# Nanobody mutations against a DUF192 domain-containing protein

The target was a DUF192 domain-containing protein from Thermomicrobium roseum.

Target sequence: MMTVAVSPTLPYAIKYRKHGRIVCLGKICRNDDGELIFGVPYKGRPFRTPSLPLPVYLHLLAAGVRWWIIRFDDQRKAYRIELARVDRVATIGTDGELTVPLRMFEACPYPEWPYAVRSVLIR

Starting nanobody, numbered sequentially along the chain: QVQLVESGGGLVQAGGSLRLSCGASGTIFRIVYMGWYRQASGKQRELVASITDDGFTYYADSVKGRFTISRDNAKNTVYLQMNSLKPEDTAVYYCKAISLGPTRLRSYWGQGTQVTVSS

The two are predicted to dock like this:
Amino acid sequence: MMTVAVSPTLPYAIKYRKHGRIVCLGKICRNDDGELIFGVPYKGRPFRTPSLPLPVYLHLLAAGVRWWIIRFDDQRKAYRIELARVDRVATIGTDGELTVPLRMFEACPYPEWPYAVRSVLIR
Amino acid sequence: QVQLVESGGGLVQAGGSLRLSCGASGTIFRIVYMGWYRQASGKQRELVASITDDGFTYYADSVKGRFTISRDNAKNTVYLQMNSLKPEDTAVYYCKAISLGPTRLRSYWGQGTQVTVSS
Repeated sequence: MMTVAVSPTLPYAIKYRKHGRIVCLGKICRNDDGELIFGVPYKGRPFRTPSLPLPVYLHLLAAGVRWWIIRFDDQRKAYRIELARVDRVATIGTDGELTVPLRMFEACPYPEWPYAVRSVLIR
Repeated sequence: QVQLVESGGGLVQAGGSLRLSCGASGTIFRIVYMGWYRQASGKQRELVASITDDGFTYYADSVKGRFTISRDNAKNTVYLQMNSLKPEDTAVYYCKAISLGPTRLRSYWGQGTQVTVSS
């Protein structure tokens, strides 16, 4: 089997088909230290325990994303977990997604998120 | 117990090629991710290439165009074809796999195989 590797141009948005709808789950970009991050913004408090669809998590891991970051934009606060740690602490949630308790995240600097003109749809 | 067995490492001159293999055995659960990582002496382990069970692949910028990852799902085996090797590719190469259980993921690492590229 021959596979062609293509790295998407940064930054890009991650889209996912959920219950027949395409939703934007977040963006991949580089932080000030040059590390790849995946950011999910919230205007306020999250409605649910942090979660990711399994295919999205695998894409992020395979793409070399280091940090999964949750931003609370109205408070300009952010929390992160190292993506490599997620498999050790995540469970399969009731909707078939990976779920990570917020207590496993640590406070981090609020990242700047540029507008992404590109997106990748994860099925 | 899941076991990952790497093979194919060795000593090769710059410009040469090697093919690494990593077989996963001992699980009834689906292997959803396999990847190659490397660790050079005195450095942190880094992702080199990865492949998901649906065929999505990734390559570190330092190896793009030179390395090719592939997977035989029937054998739960991942391969890394390394062409145009450079002394900078010298490292211990580790295989990683992730299995999907009913309520959790589990990850596994191989013991590593040495790749040495002489100038």

All structures and outcomes below reflect how a predictive model saw the interface, and none was measured in a laboratory.

## 1. S50P/Y58L/L105P

In the nanobody's CDR2, Ser50 lay against target Ala62 and hydrogen-bonded to its backbone, while Tyr58 covered target Ala62 and Ala63 and bonded to the Ala63 backbone. In CDR3, Leu105 nestled among target Leu54, Tyr57, Asp87 and Leu98. The triple mutant ranked far below the starting design.

No reliable binding arrangement was predicted. The mutations removed hydrogen-bonding groups and introduced prolines, which restrict the backbone, but their effects could not be separated.

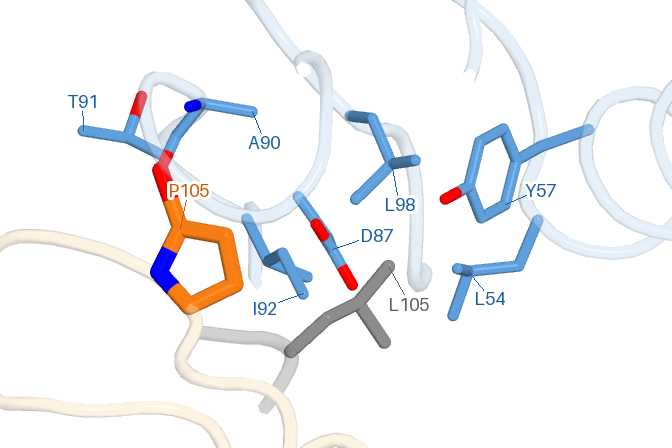
L105P, with the old side chain in gray, the new one in orange and target residues, including Leu54, Tyr57, Asp87 and Leu98, in blue. These views use one predicted model apiece and draw its polar contacts as dashes; a bond that most other predictions lack is treated as absent in the text.

## 2. L105S

This design changed only nanobody Leu105, the CDR3 residue resting on target Leu54, Tyr57, Asp87 and Leu98. The modelled interaction became much weaker.

The nanobody could not be placed on the target with confidence. Serine is small and polar, and probably left this mostly hydrophobic site unfilled, suggesting that Leu105 served as an anchor.

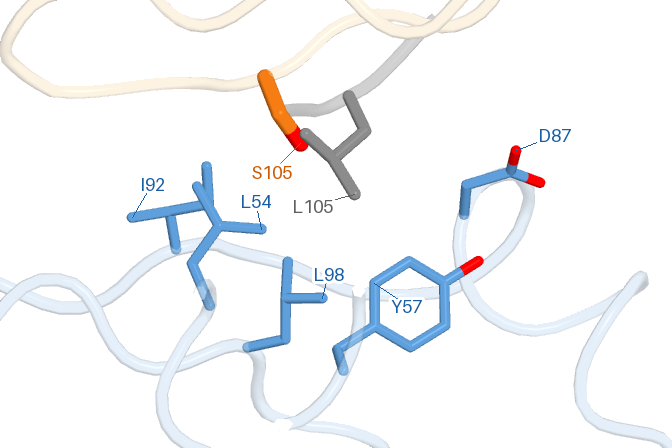
L105S with target Leu54, Tyr57, Asp87, Ile92 and Leu98.

## 3. L100F

Leu100, also in CDR3, leaned on target Leu54 and was replaced by phenylalanine. The design scored far below the starting nanobody, which remained the running best.

The prediction yielded no dependable pose from which to read contacts. Because the side chain stayed hydrophobic, shape was the likelier cause: a large, rigid ring may not have fitted beside target Leu54.

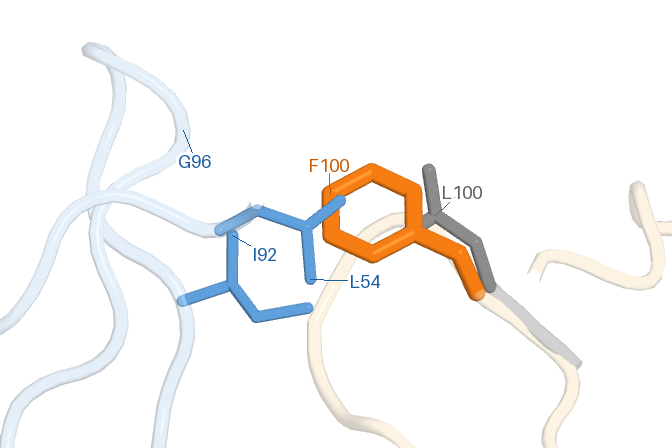
L100F with target Leu54, Ile92 and Gly96.

## 4. S50T

Threonine added a methyl group to nanobody Ser50, which touched target Ala62 and hydrogen-bonded to its backbone. The design ranked about level with the running best and was not kept.

Thr50 still touched Ala62, although the hydrogen bond was gone. The site apparently accepted a slightly larger residue, and that bond did not seem essential.

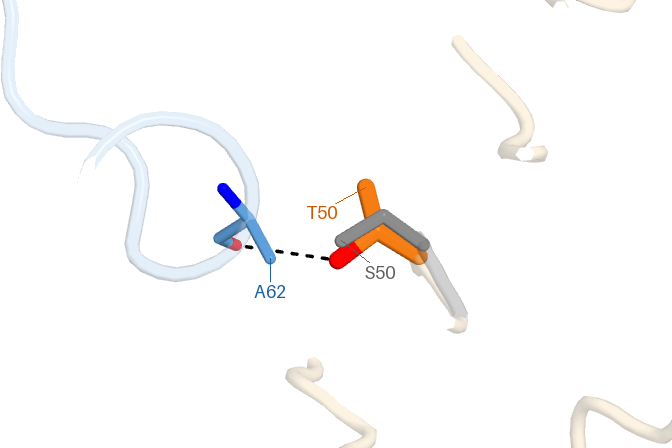
S50T with target Ala62.

## 5. S50L

The same CDR2 serine, with its contact and hydrogen bond to target Ala62, was changed to leucine. This design was expected to be a much weaker binder than the running best.

Leu50 touched Ala62 without the hydrogen bond. Nanobody Tyr33 lost contact with target Ala62, and nanobody Phe56 with target His59, although nanobody Lys96 gained a salt bridge to target Asp87. Since threonine had also lost the bond at little cost, leucine's bulk was the more plausible problem, pushing neighbouring rings off the target helix.

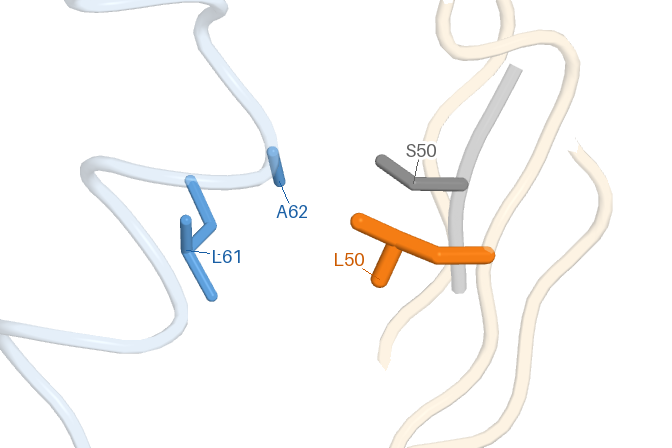
S50L with target Leu61 and Ala62.

## 6. Y58R

Arginine replaced nanobody Tyr58, which lay over target Ala62 and Ala63 and hydrogen-bonded to the Ala63 backbone. The design ranked lower than the running best.

Arg58 reached both alanines but made no such bond, and nanobody Ser50 no longer packed against Ala62. A long, charged side chain may have been a poor match for this small nonpolar patch, unsettling the contact next to it.

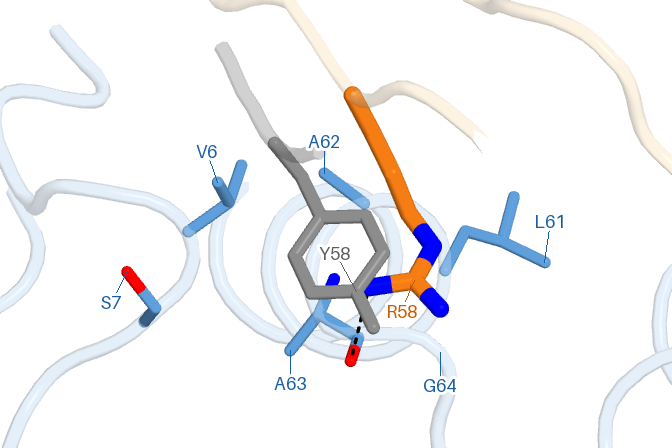
Y58R with target residues including Ser7, Ala62, Ala63 and Gly64.

## 7. Y58D/L100P/L105Y

These mutations altered nanobody Tyr58, which sat on target Ala62 and Ala63; Leu100, which met target Leu54; and Leu105, which occupied the site around target Tyr57 and Leu98. Together they made the modelled interaction far weaker, and the starting design stayed in place.

No trustworthy pose emerged. A charge beside the alanines, a proline in CDR3 and a larger ring at position 105 were each plausible liabilities, but none could be singled out.

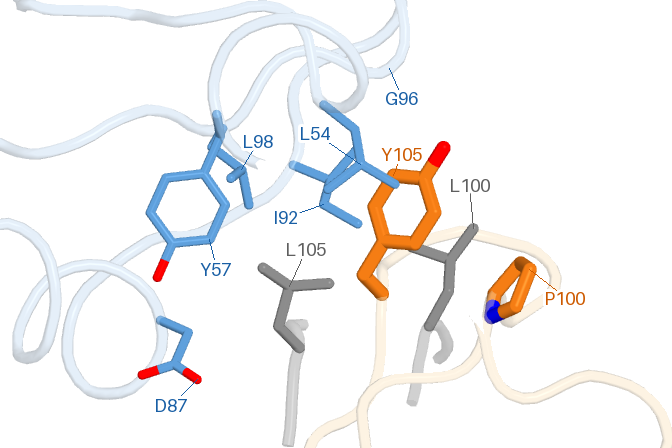
L105Y and L100P with target residues including Leu54, Tyr57, Ile92 and Leu98.

## 8. T52L

Thr52 in CDR2 only grazed target Leu58 and was changed to leucine. The design scored above the starting nanobody and became the running best.

Leu52 packed against both Leu58 and Ala62 of the target, which lie one helical turn apart on the same face. The longer, nonpolar side chain probably buried hydrophobic surface that threonine had been too short to cover.

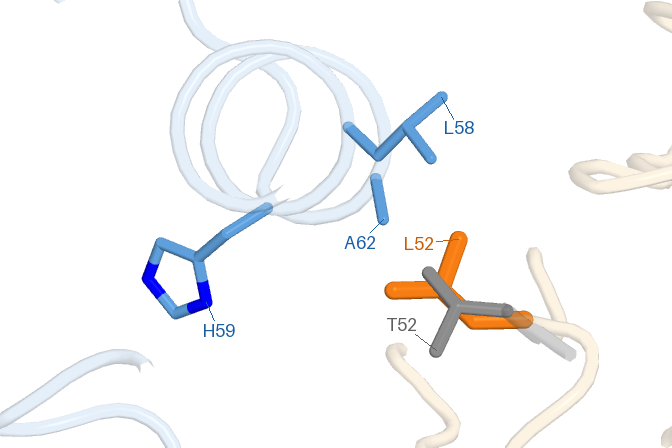
T52L with target Leu58, His59 and Ala62.

## 9. D54S/Y58G/R106Y

In the running best, nanobody Asp54 only brushed target Met1, while Tyr58 touched target Ser7, Ala62 and Ala63 and bonded to the Ala63 backbone. Arg106 in CDR3 had no persistent target contact. With all three replaced, the modelled interaction grew stronger, and the mutations were carried forward alongside T52L.

Neither Ser54 nor Tyr106 engaged the target steadily, and Gly58 made only marginal contact with Ala62. However, nanobody Phe56 gained contacts with target Val6, Ser7 and Ala63, while nanobody Leu105 lost its contact with target Leu54. Removing the tyrosine may have let Phe56 and the target's N-terminal segment come together, although no mutation was tested alone to establish this.

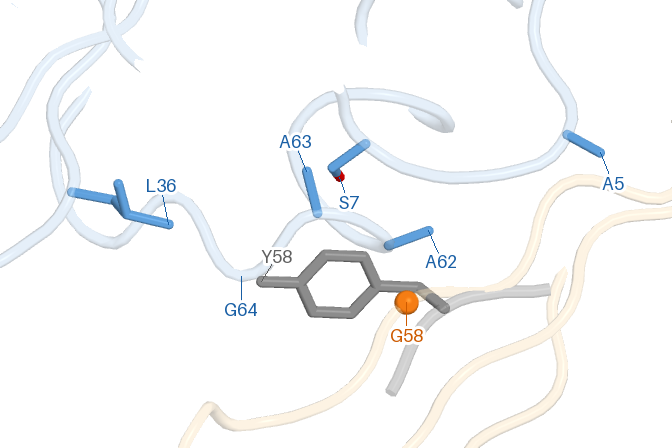
Y58G with target residues including Ala5, Ser7, Ala62 and Ala63.

## 10. Y33R

Tyr33 in CDR1 rested on target Leu61 and Ala62 and was exchanged for arginine. The design fell far below the running best.

The position of the nanobody on the target became uncertain. The aromatic ring had offered a broad face to nonpolar helix residues, and arginine probably both lost that fit and brought a charge where it was costly to bury.

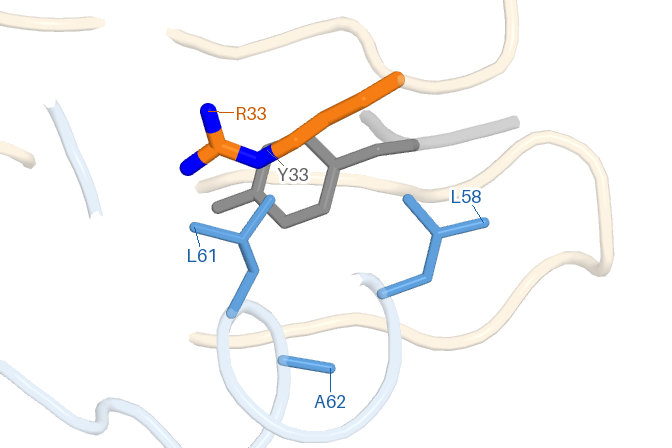
Y33R with target Leu58, Leu61 and Ala62.

## 11. L52I

Nanobody Leu52, which spanned target Leu58 and Ala62, was replaced by its isomer isoleucine. Predicted binding was essentially unchanged, and leucine was retained.

Ile52 kept the contact with Leu58 but not the one with Ala62. Hydrophobic bulk against target Leu58 therefore seemed to matter more than the exact branching of the side chain.

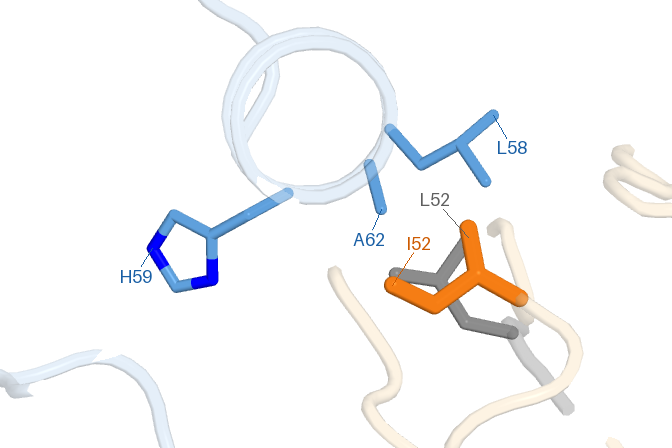
L52I with target Leu58, His59 and Ala62.

## 12. S50N

In the running best, nanobody Ser50 still touched target Ala62 and bonded to its backbone. Replacing it with asparagine weakened the modelled interaction.

Asn50 stayed against Ala62 and hydrogen-bonded to the backbone of target Leu61 instead. Nanobody Tyr33 lost contact with Ala62, and nanobody Phe56 with target Val6 and Ser7. As with leucine, a side chain larger than threonine appeared to displace the surrounding rings, and the substitute hydrogen bond did not compensate.

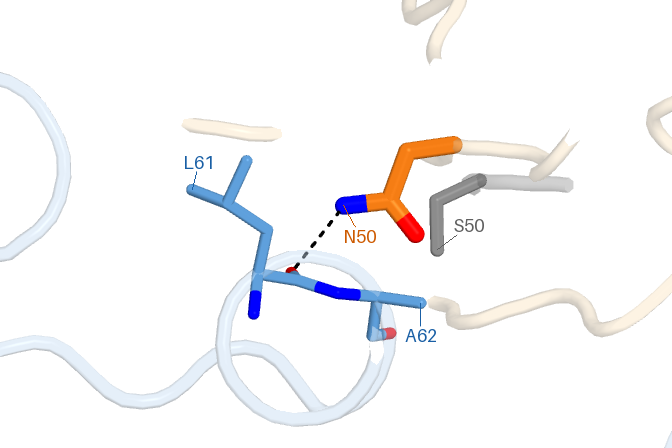
S50N with target Leu61 and Ala62.

## 13. F56L

Phe56 in CDR2 lay between the target's N-terminal stretch, Val4 to Ser7, and its helix residues His59, Ala62 and Ala63. With leucine there, the design was expected to be a weaker binder than the running best.

Leu56 retained only the Val4 contact. Nanobody Tyr33 and Ser50 stopped packing on target Ala62, and the backbone hydrogen bond between nanobody Thr57 and target Ala5 disappeared. Leucine was probably too small to bridge the two target segments as the flat ring had done.

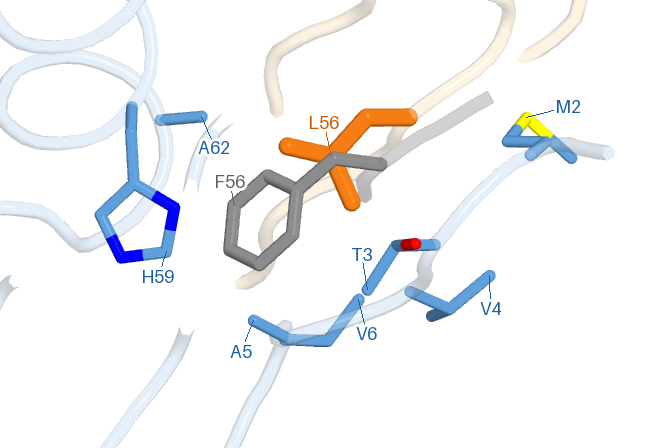
F56L with target residues including Val4, Ala5, Val6, His59 and Ala62.

## 14. L52T/F56Y/G58Y

This design restored the original residues at nanobody Leu52, which covered target Leu58 and Ala62, and at Gly58, which scarcely reached Ala62. It also added a hydroxyl to Phe56, between the target's N-terminal stretch and helix. The combination ranked lower than the running best.

Thr52 touched only target Leu58, and Tyr58 lay on target Ala62, Ala63 and Gly64. Tyr56 kept target Ala5 and the helix contacts but lost Val4, Val6 and Ser7, and the backbone bond from nanobody Thr57 to Ala5 was absent. Undoing T52L plausibly contributed, given that mutation's earlier effect alone. The tyrosines may also have crowded out the N-terminal segment, but their shares were not resolved.

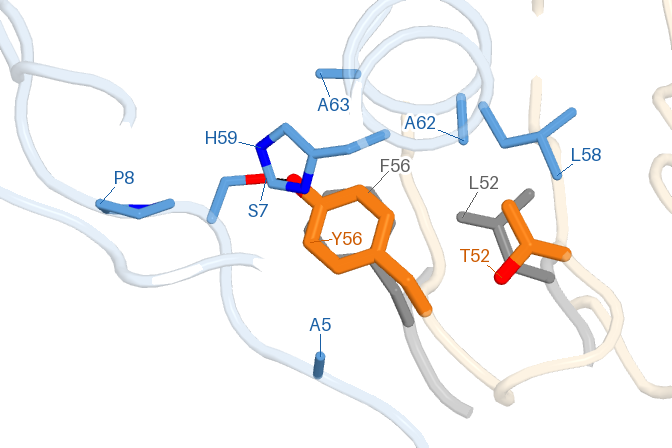
F56Y and L52T with target residues including Ala5, Ser7, Leu58, His59, Ala62 and Ala63.

## 15. L100S

Serine replaced Leu100, the CDR3 residue lying against target Leu54. The design scored on a par with the running best and was not adopted.

Ser100 made only glancing contacts with target Leu54 and Ile92, while nanobody Leu105 regained its contact with Leu54, perhaps offsetting the loss. Taken with L100F, this suggested that position 100 tolerated a smaller side chain much more readily than a larger one.

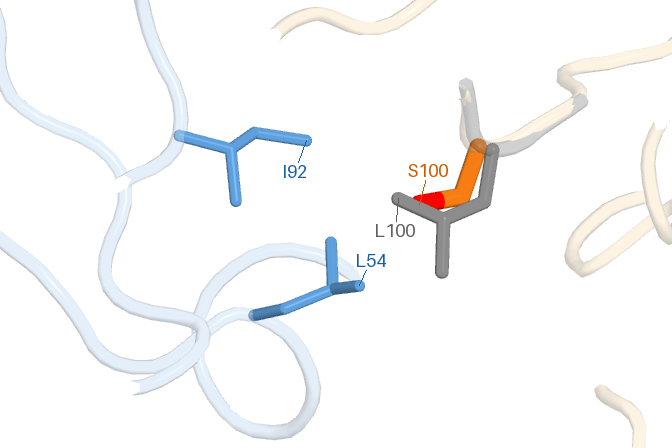
L100S with target Leu54 and Ile92.

## The best design and what the predictions favored

The best design overall was design 9, carrying T52L/D54S/Y58G/R106Y. It ranked far above the starting nanobody, and its interface was predicted with confidence.

Final sequence: QVQLVESGGGLVQAGGSLRLSCGASGTIFRIVYMGWYRQASGKQRELVASILDSGFTGYADSVKGRFTISRDNAKNTVYLQMNSLKPEDTAVYYCKAISLGPTRLYSYWGQGTQVTVSS

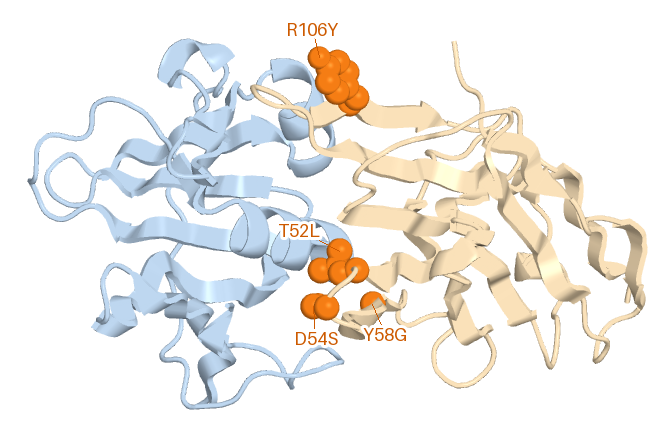
The whole final complex, with the target in pale blue, the nanobody in pale orange and side chains that differ from the start as orange spheres.

The predictions favored nonpolar coverage of the target helix around Leu58, Leu61 and Ala62. On the nanobody, this meant an aromatic ring at position 33, leucine or isoleucine at 52, and a small residue, serine or threonine, at 50. Phenylalanine was preferred at 56, joining that helix to the target's N-terminal stretch. Glycine at 58 accompanied this broader packing, though its benefit was never isolated. In CDR3, the predictions favored leucine at 105, against target Tyr57, Asp87, Ile92 and Leu98, while position 100 accepted leucine or serine.

Polar contacts completed the modelled interface, although their importance was not tested directly. Nanobody Thr57 and Thr103 formed backbone hydrogen bonds with target Ala5 and Ile92, respectively. Nanobody Lys96 and Ser107 engaged target Asp87, and framework Asp61 formed a salt bridge with target Arg30.

The predictions disfavored side chains larger than threonine at nanobody position 50, a bulky ring at 100, arginine at 33 or 58, and shrinking either Phe56 or Leu105.